# Fitting a minibinder to a clan AA aspartic protease

A protein strand with an exposed edge offers backbone hydrogen bonds, but water can make those too. A binder must pair with that edge while fitting its side chains to a mixed polar and nonpolar surface. This is the problem posed by a clan AA aspartic protease from an Armatimonadota bacterium. All structures here are models, and their effects on binding are computed, not measured.

The target, possibly one domain of the protein: MSGREIGIFRAKMPRVEVTLPTDGEKLVVEFVLDTGFNGDLALPQRVIQRLSATMQPAQLHRMANGDVFTAPTYLLDVSWLGRTRTVEVIALEGNPLLGTGLLLGTQITIDAVAGGEVIIERM

The starting 63-residue minibinder: DDYKYSTVKAKAQDKDGKTYEVPVQEVRDKDGNLVRIKFKVPQKDEPFGFIGNSLYYLSKIIQ

Predicted complex (target, then binder):
């Protein structure tokens, strides 16, 4: 269905896959939905290095908890909710994160049990 | 039915410190375990993130 993404609740976190462009085969990455992350995507630098991404000037970033940091920023084209969009990726170590920048105007349903379904739908 | 439905208000904050309330539907089983969360993310021109206890399990991911 266009306008819908389906993921999984696993290890106590809601997760969704995003297919990312590379110079060769596309790369499927599982992102944790992080409603405390204000941006689009966050990925470790070693993963970003594999992507067809356009570097932007480093920028200050603020999380919902008030944390502020400077990180390299990249632009990337992804298919999201049935449409191609240009999204911002920040270099951040740890789990791949998907933030509220990609969740604006959506309804999110999470079955918060092991193996439960995660549904993101455009409203 | 064995499920209990409630709505809590989650707080969200943009990069400028402006706060918003977002209703979050919660479904709990007869033992009180959270089994479903449903909410709408408002369409806004600027990014914001959720803060506060109703979504605290997601906040553990932030370094």
């Amino acid at each position: 269905m266009s306008g819908r993404e389906i993921g999984i609740f696993r290890a106590k976190m809601p997760r969704v896959e995003v297919t990312l462009p590379t110079d060769g085969e596309k790369l499927v990455v599982e992102f944790v939905l992080d409603t405390g992350f204000n941006g689009d995507l966050a990925l470790p630098q070693r993963v970003i290095q594999r992507l067809s991404a356009t570097m932007q000037p480093a920028q200050l970033h603020r999380m919902a908890n008030g944390d502020v940091f400077t990180a390299p920023t990249y632009l990337l084209d992804v298919s999201w909710l049935g449409r191609t969009r240009t999204v911002e990726v920040i270099a951040l170590e740890g789990n791949p994160l998907l933030g509220t920048g990609l969740l604006l105007g959506t309804q999110i349903t999470i079955d918060a049990v092991a193996g439960g379904e995660v549904i993101i739908e455009r409203m | 039915d064995d499920y209990k439905y409630s709505t809590v208000k989650a707080k969200a904050q943009d990069k400028d410190g402006k706060t918003y309330e977002v209703p979050v539907q919660e479904v709990r089983d007869k033992d009180g375990n959270l089994v479903r969360i449903k909410f709408k993310v408002p369409q806004k021109d600027e990014p914001f993130g959720f803060i506060g206890n109703s979504l605290y399990y997601l906040s553990k991911i932030i370094q």

The binder's third strand, from V35 to V41, pairs with the target between G105 and A112, and the following loop reaches target T35, N38 and T100. Each candidate makes substitutions in the working design, initially the starting binder, and replaces it only if predicted to bind better.

## V41Q, Y57M, I62K

Are these substitutions deleterious to binding? Yes, the prediction worsens. Binder Q41 keeps valine's contacts but places a polar amide against the target's L103 and L104, probably a poor match. M57 gains target N65, while K62 loses target D34.

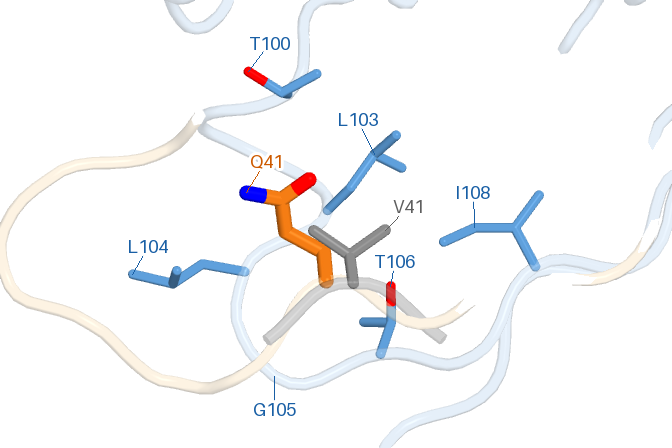
V41Q beside target L103 and L104, with the old side chain gray, the new one orange and target residues blue. Throughout, dashed lines are the polar contacts of just the one model drawn; a bond that most other predictions lack is treated as absent in the text.

## K40E, K44R, G49K

How does this candidate compare with the working design? It is predicted to bind more weakly. Binder E40 keeps target M123 but loses Q107, and R44 stays peripheral. K49 meets target A64, adding bulk where glycine skims several residues, which may explain why the binder shifts.

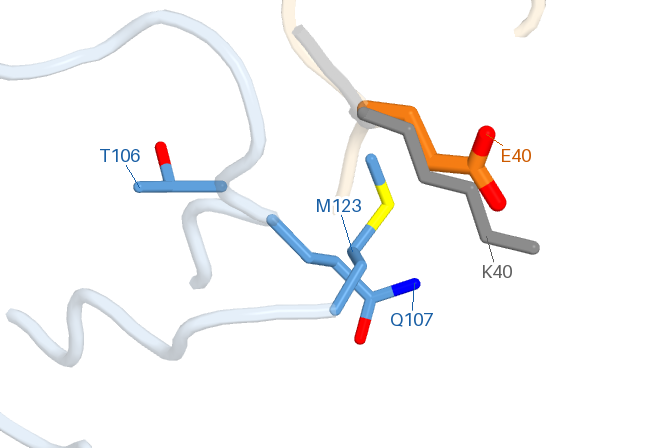
K40E near target Q107 and M123.

## K15W, F50T, L58Y

Do these substitutions affect binding at all? Yes, they greatly weaken it in the model. Binder T50 loses phenylalanine's backbone hydrogen bond to target T35 and its contact with T100. W15 trades a hydrogen bond to target R62 for packing, and Y58 leaves target P14 and T35 for I110 as the binder repositions.

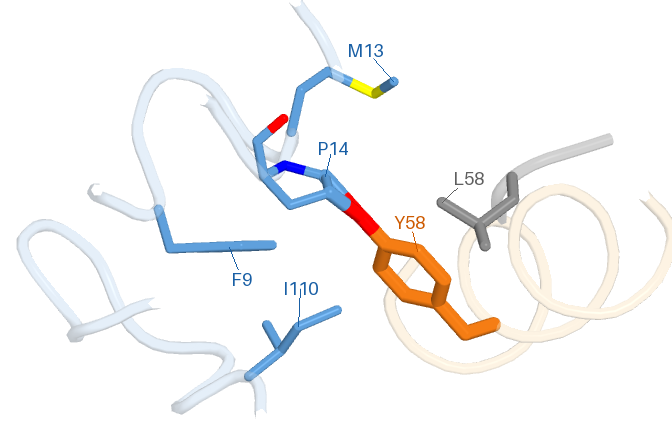
L58Y near target P14 and I110, with the old binder laid onto the new pose.

## F39M, P47M, Y57L

Does the binder now attach better? No, it is expected to attach less well. Binder M39 holds target I108 but loses T35, suggesting that a flexible chain fills this space less well than a ring. M47 moves from target N38 to L104, and L57 finds no stable partner.

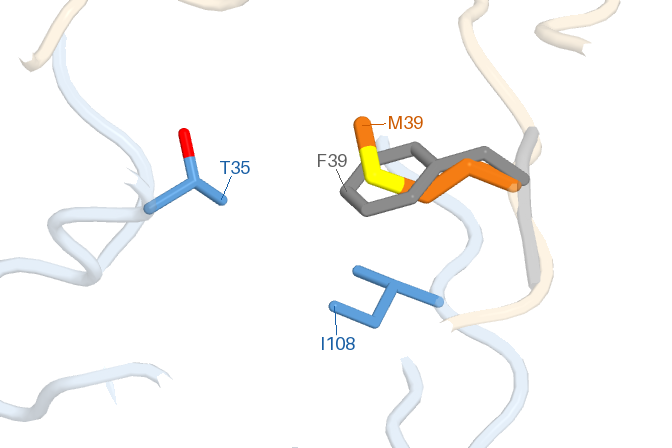
F39M beside target T35 and I108.

## K38E, V41L, I62P

Which way does affinity move? Sharply downward, by prediction. Locally there are gains: binder E38 hydrogen-bonds to target Q107 and T109, and L41 adds I108. But P62 loses target D34, and the binder shifts, giving up loop contacts with target T35, A64 and T100. Those losses may outweigh the gains.

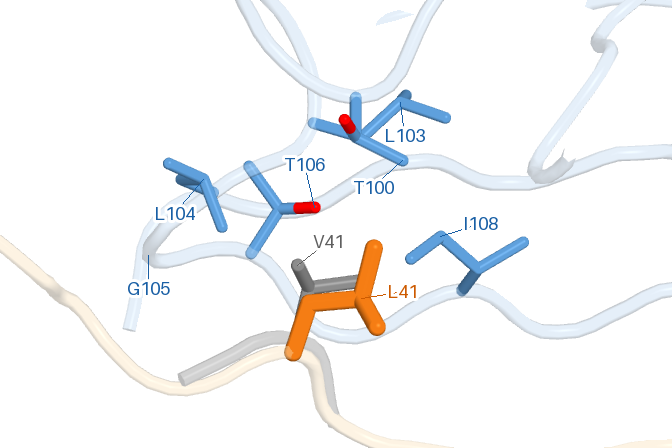
V41L among target L103, L104 and I108.

## V41I, K44V, I62L

Will this candidate bind worse? No, it is predicted to bind better, and becomes the working design. Binder I41 keeps its backbone bonds and adds target T100 and I108. Isoleucine retains valine's strand-friendly branching with an extra carbon, a plausible advantage, though it is not tested alone. V44 only grazes target L104. L62 loses target D34, whose hydrogen-bond partner is now the binder's L58 backbone.

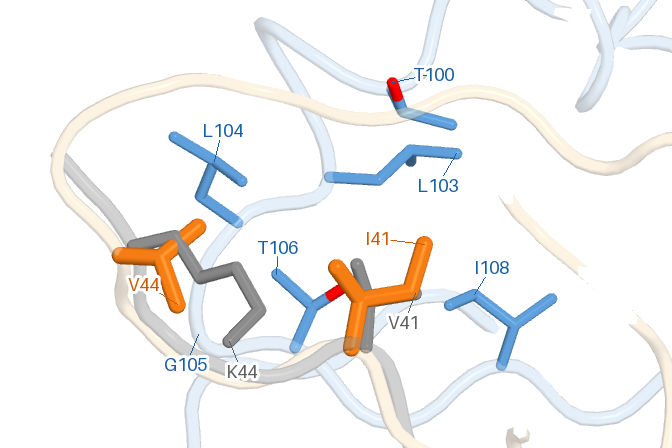
V41I and K44V near target T100, L103, L104 and I108.

## I37S, F39L, G49S

Do these substitutions harm binding? Yes, the prediction is far worse, with no reliable placement of the binder. Its I37 and F39 normally pair with target I110 and I108, so shrinking both may undermine the strand. S49 also adds a side chain close to the target.

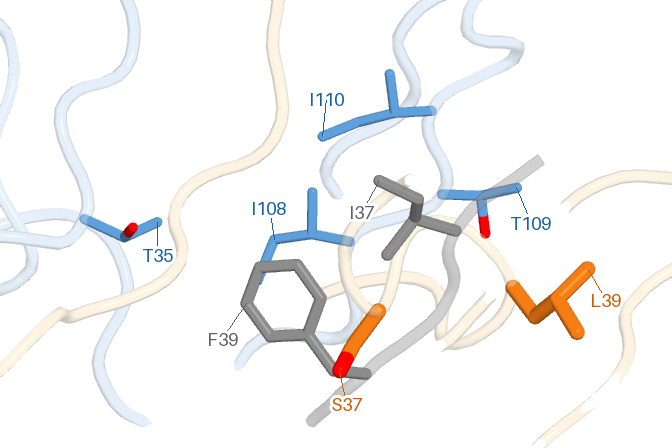
I37S and F39L near target T35, I108 and I110, with the variant laid onto the earlier pose.

## F50Y, L55M, Y56H

How does this candidate's binding compare? It is computed to be much weaker. Binder Y50 differs by only a hydroxyl, yet loses both packing and backbone bonding to target T35. In the shifted complex, M55 takes over those contacts and H56 reaches target A64, apparently without compensating.

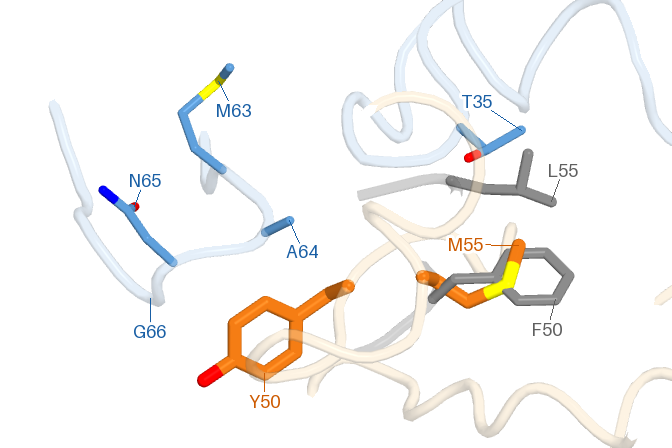
F50Y and L55M near target T35 and A64, with the old binder laid onto the new pose.

## P47E, F48M, K60L

Does this combination make any difference? Yes, predicted binding weakens greatly. Binder E47 loses proline's contacts with target N38, G101 and L104, and M48 loses the backbone bond to T100. The rigid proline and aromatic ring may help shape this loop. L60, like lysine, has no lasting target contact.

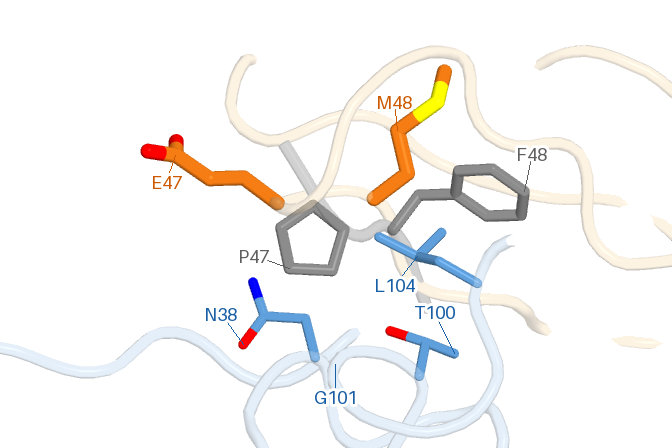
P47E and F48M near target N38, T100 and L104.

## Q13I, F39S, L58V

Is attachment any better? No, it is predicted to be far poorer, and the model cannot settle on a complex. Binder S39 removes the ring lying against target T35 and I108, a likely cost. V58 shortens a side chain touching target G36, M63 and N65, while I13 replaces a marginal contact.

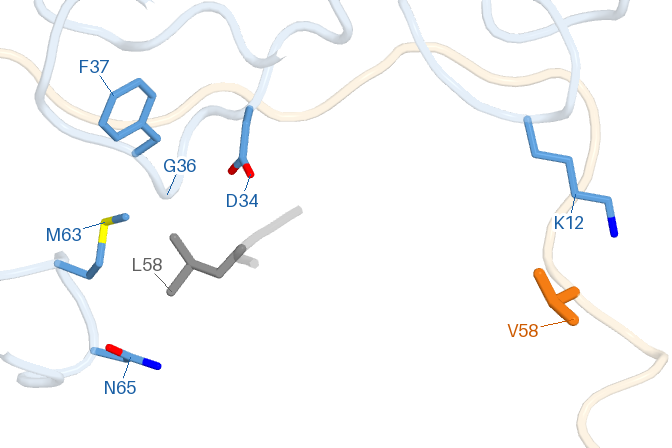
L58V near target G36, M63 and N65, with the variant laid onto the earlier pose.

## L34D, L55I, K60V

In which direction does affinity shift? It likely drops a long way. Binder D34 and I55 only brush the target, as the leucines do, and V60 stays out of contact. The binder's L58 loses its backbone bond to target D34, but the contacts hardly explain so large a fall.

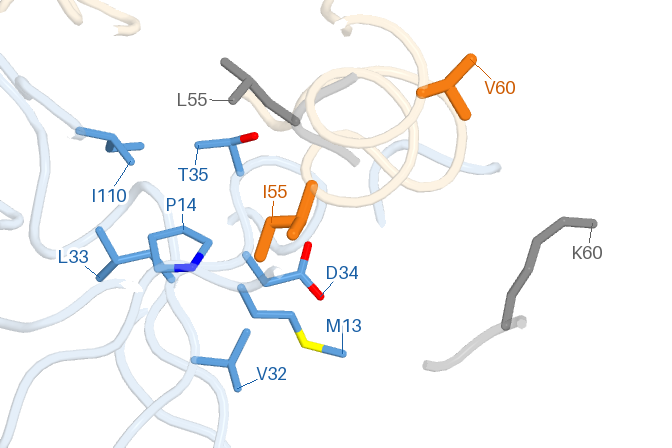
L55I and K60V near target D34 and T35.

## I41R, Q43Y, Y56R

Is this candidate going to bind worse? Yes, far worse by prediction, with no trustworthy arrangement. Binder R41 brings a long, charged chain to the target's nonpolar L103, L104 and I108, a probable mismatch. Y43 enlarges another contact with target L104, and R56 adds charge near target T35.

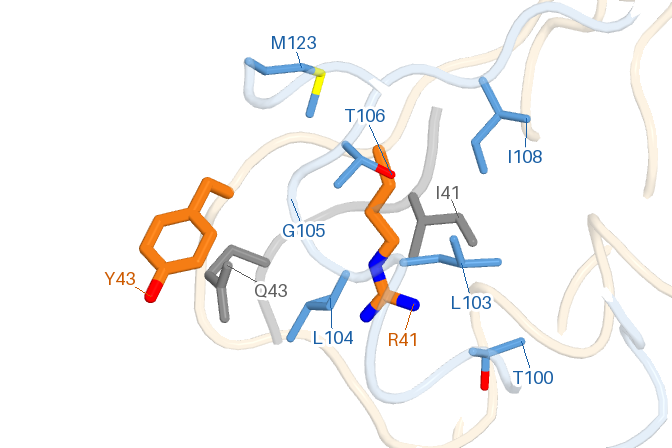
I41R and Q43Y near target L103, L104 and I108.

## L34I, K40Q, L58T

Are these substitutions deleterious? No, they are predicted to be advantageous, and all enter the working design. Binder Q40 keeps lysine's packing against target Q107 and M123 and adds a hydrogen bond to Q107, a natural pairing of amides that may contribute. I34 stays marginal. The gain comes even though T58 largely withdraws and I41 loses target T100 and I108.

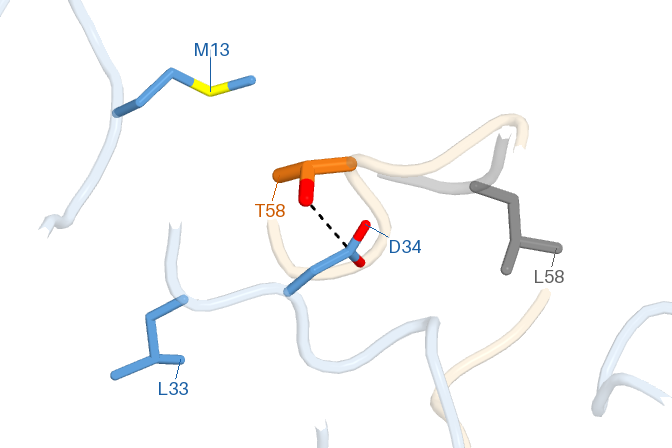
L58T near target L33 and D34, with the old binder laid onto the new pose.

## I34V, K38A, Q40V

How does this one fare against the working design? Its predicted binding is much weaker, and its position is uncertain. Binder A38 and V40 remove both long polar side chains flanking target Q107, including the amide that bonds to it. V34 trims a residue that scarcely reaches target A112.

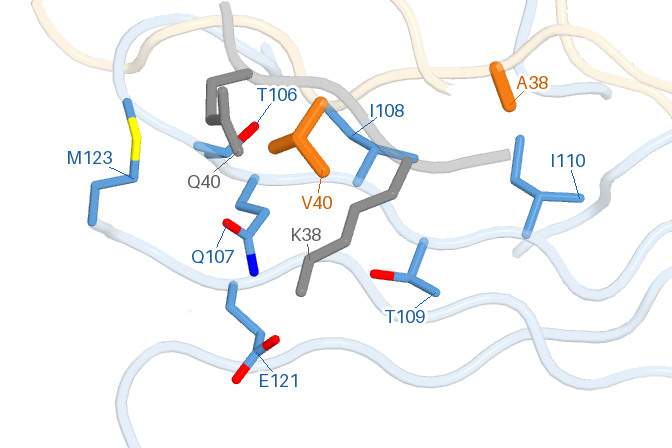
Q40V and K38A around target Q107, with the variant laid onto the earlier pose.

## Q13E, F39L, P42A

Do these changes do anything to binding? Yes, they weaken it greatly in the model, which finds no dependable complex. Binder L39 again removes the ring from target T35 and I108. E13 and A42 alter only glancing contacts, though losing proline could also loosen the loop.

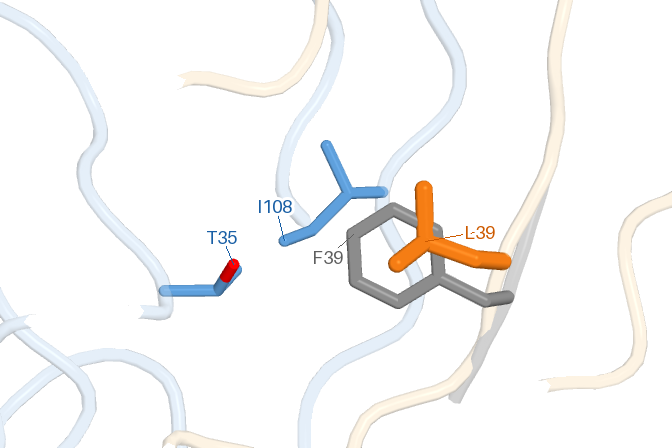
F39L beside target T35 and I108.

## Q13E, Q40K, T58L

Does this candidate attach better? No, it is expected to attach far less well. Binder K40 keeps its packing but loses the hydrogen bond to target Q107, L58 touches target P14, and E13 has no stable partner. Reversing two accepted substitutions may be costly, but Q13E clouds the comparison.

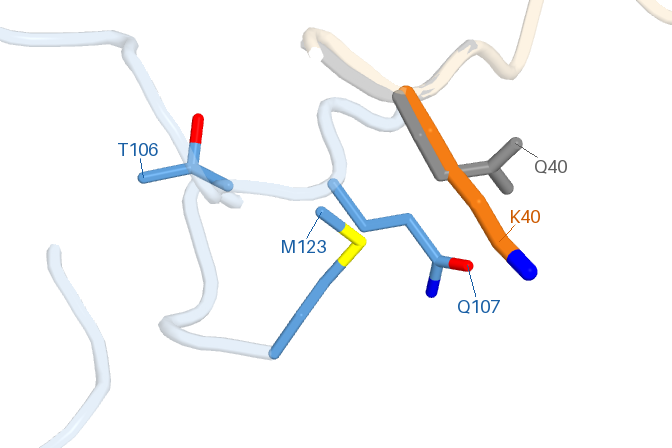
Q40K beside target Q107 and M123.

## K15H, F39Y, Y56F

Where does affinity go? Downward, in the prediction. Binder Y39 preserves phenylalanine's contacts, though its hydroxyl may be awkward to accommodate. H15 largely lets go of target R62, while F56 gains target F9. The contacts single out no cause.

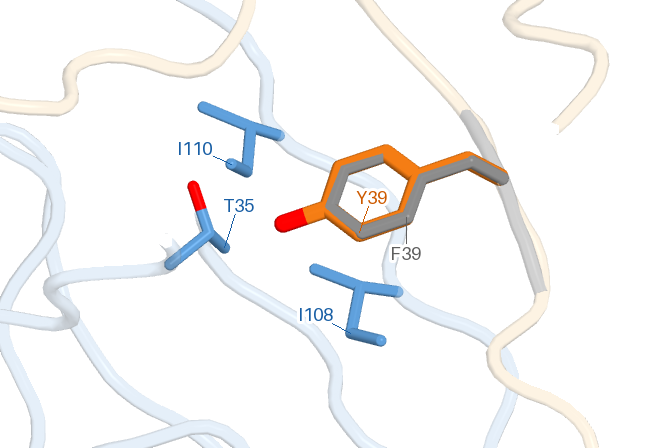
F39Y beside target T35, I108 and I110.

## The resulting design

The best design carries L34I, K40Q, V41I, K44V, L58T and I62L. Its modelled interface is confident, and it is predicted to bind far better than the start.

Its sequence: DDYKYSTVKAKAQDKDGKTYEVPVQEVRDKDGNIVRIKFQIPQVDEPFGFIGNSLYYTSKILQ

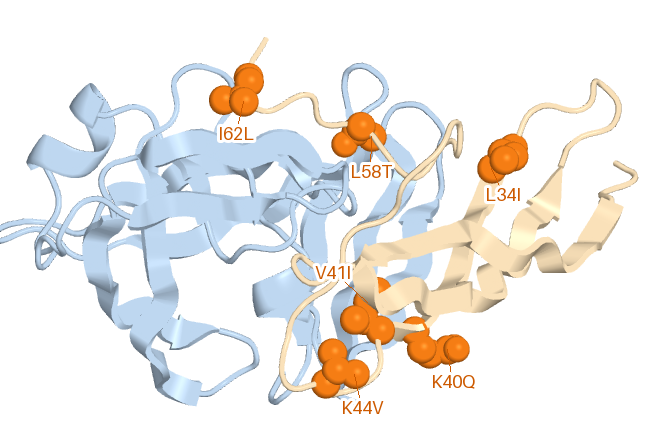
The final complex, with the target pale blue, the binder pale orange and side chains that differ from the start as orange spheres.

## What does this target want from a binder?

The predictions favor a strand whose positions 35, 37, 39 and 41 pair with the target's backbone from A112 to G105. Along it, they favor phenylalanine at 39 against target T35 and I108, isoleucine at 41 against L103 and L104, and glutamine at 40 bonding to Q107. Binder R36 supplies a salt bridge to target D111, though it is never varied.

In the loop, they favor keeping binder P47, F48, G49 and F50, which hold the chain against target N38, T100 and T35. Binder I61 and L62 add nonpolar packing against target F37, M63 and F69.

The changes to avoid appear to be replacing F39 or F50, putting polar side chains at 41, and shortening 38 and 40 together. Because substitutions always come in groups, each of these preferences remains an inference.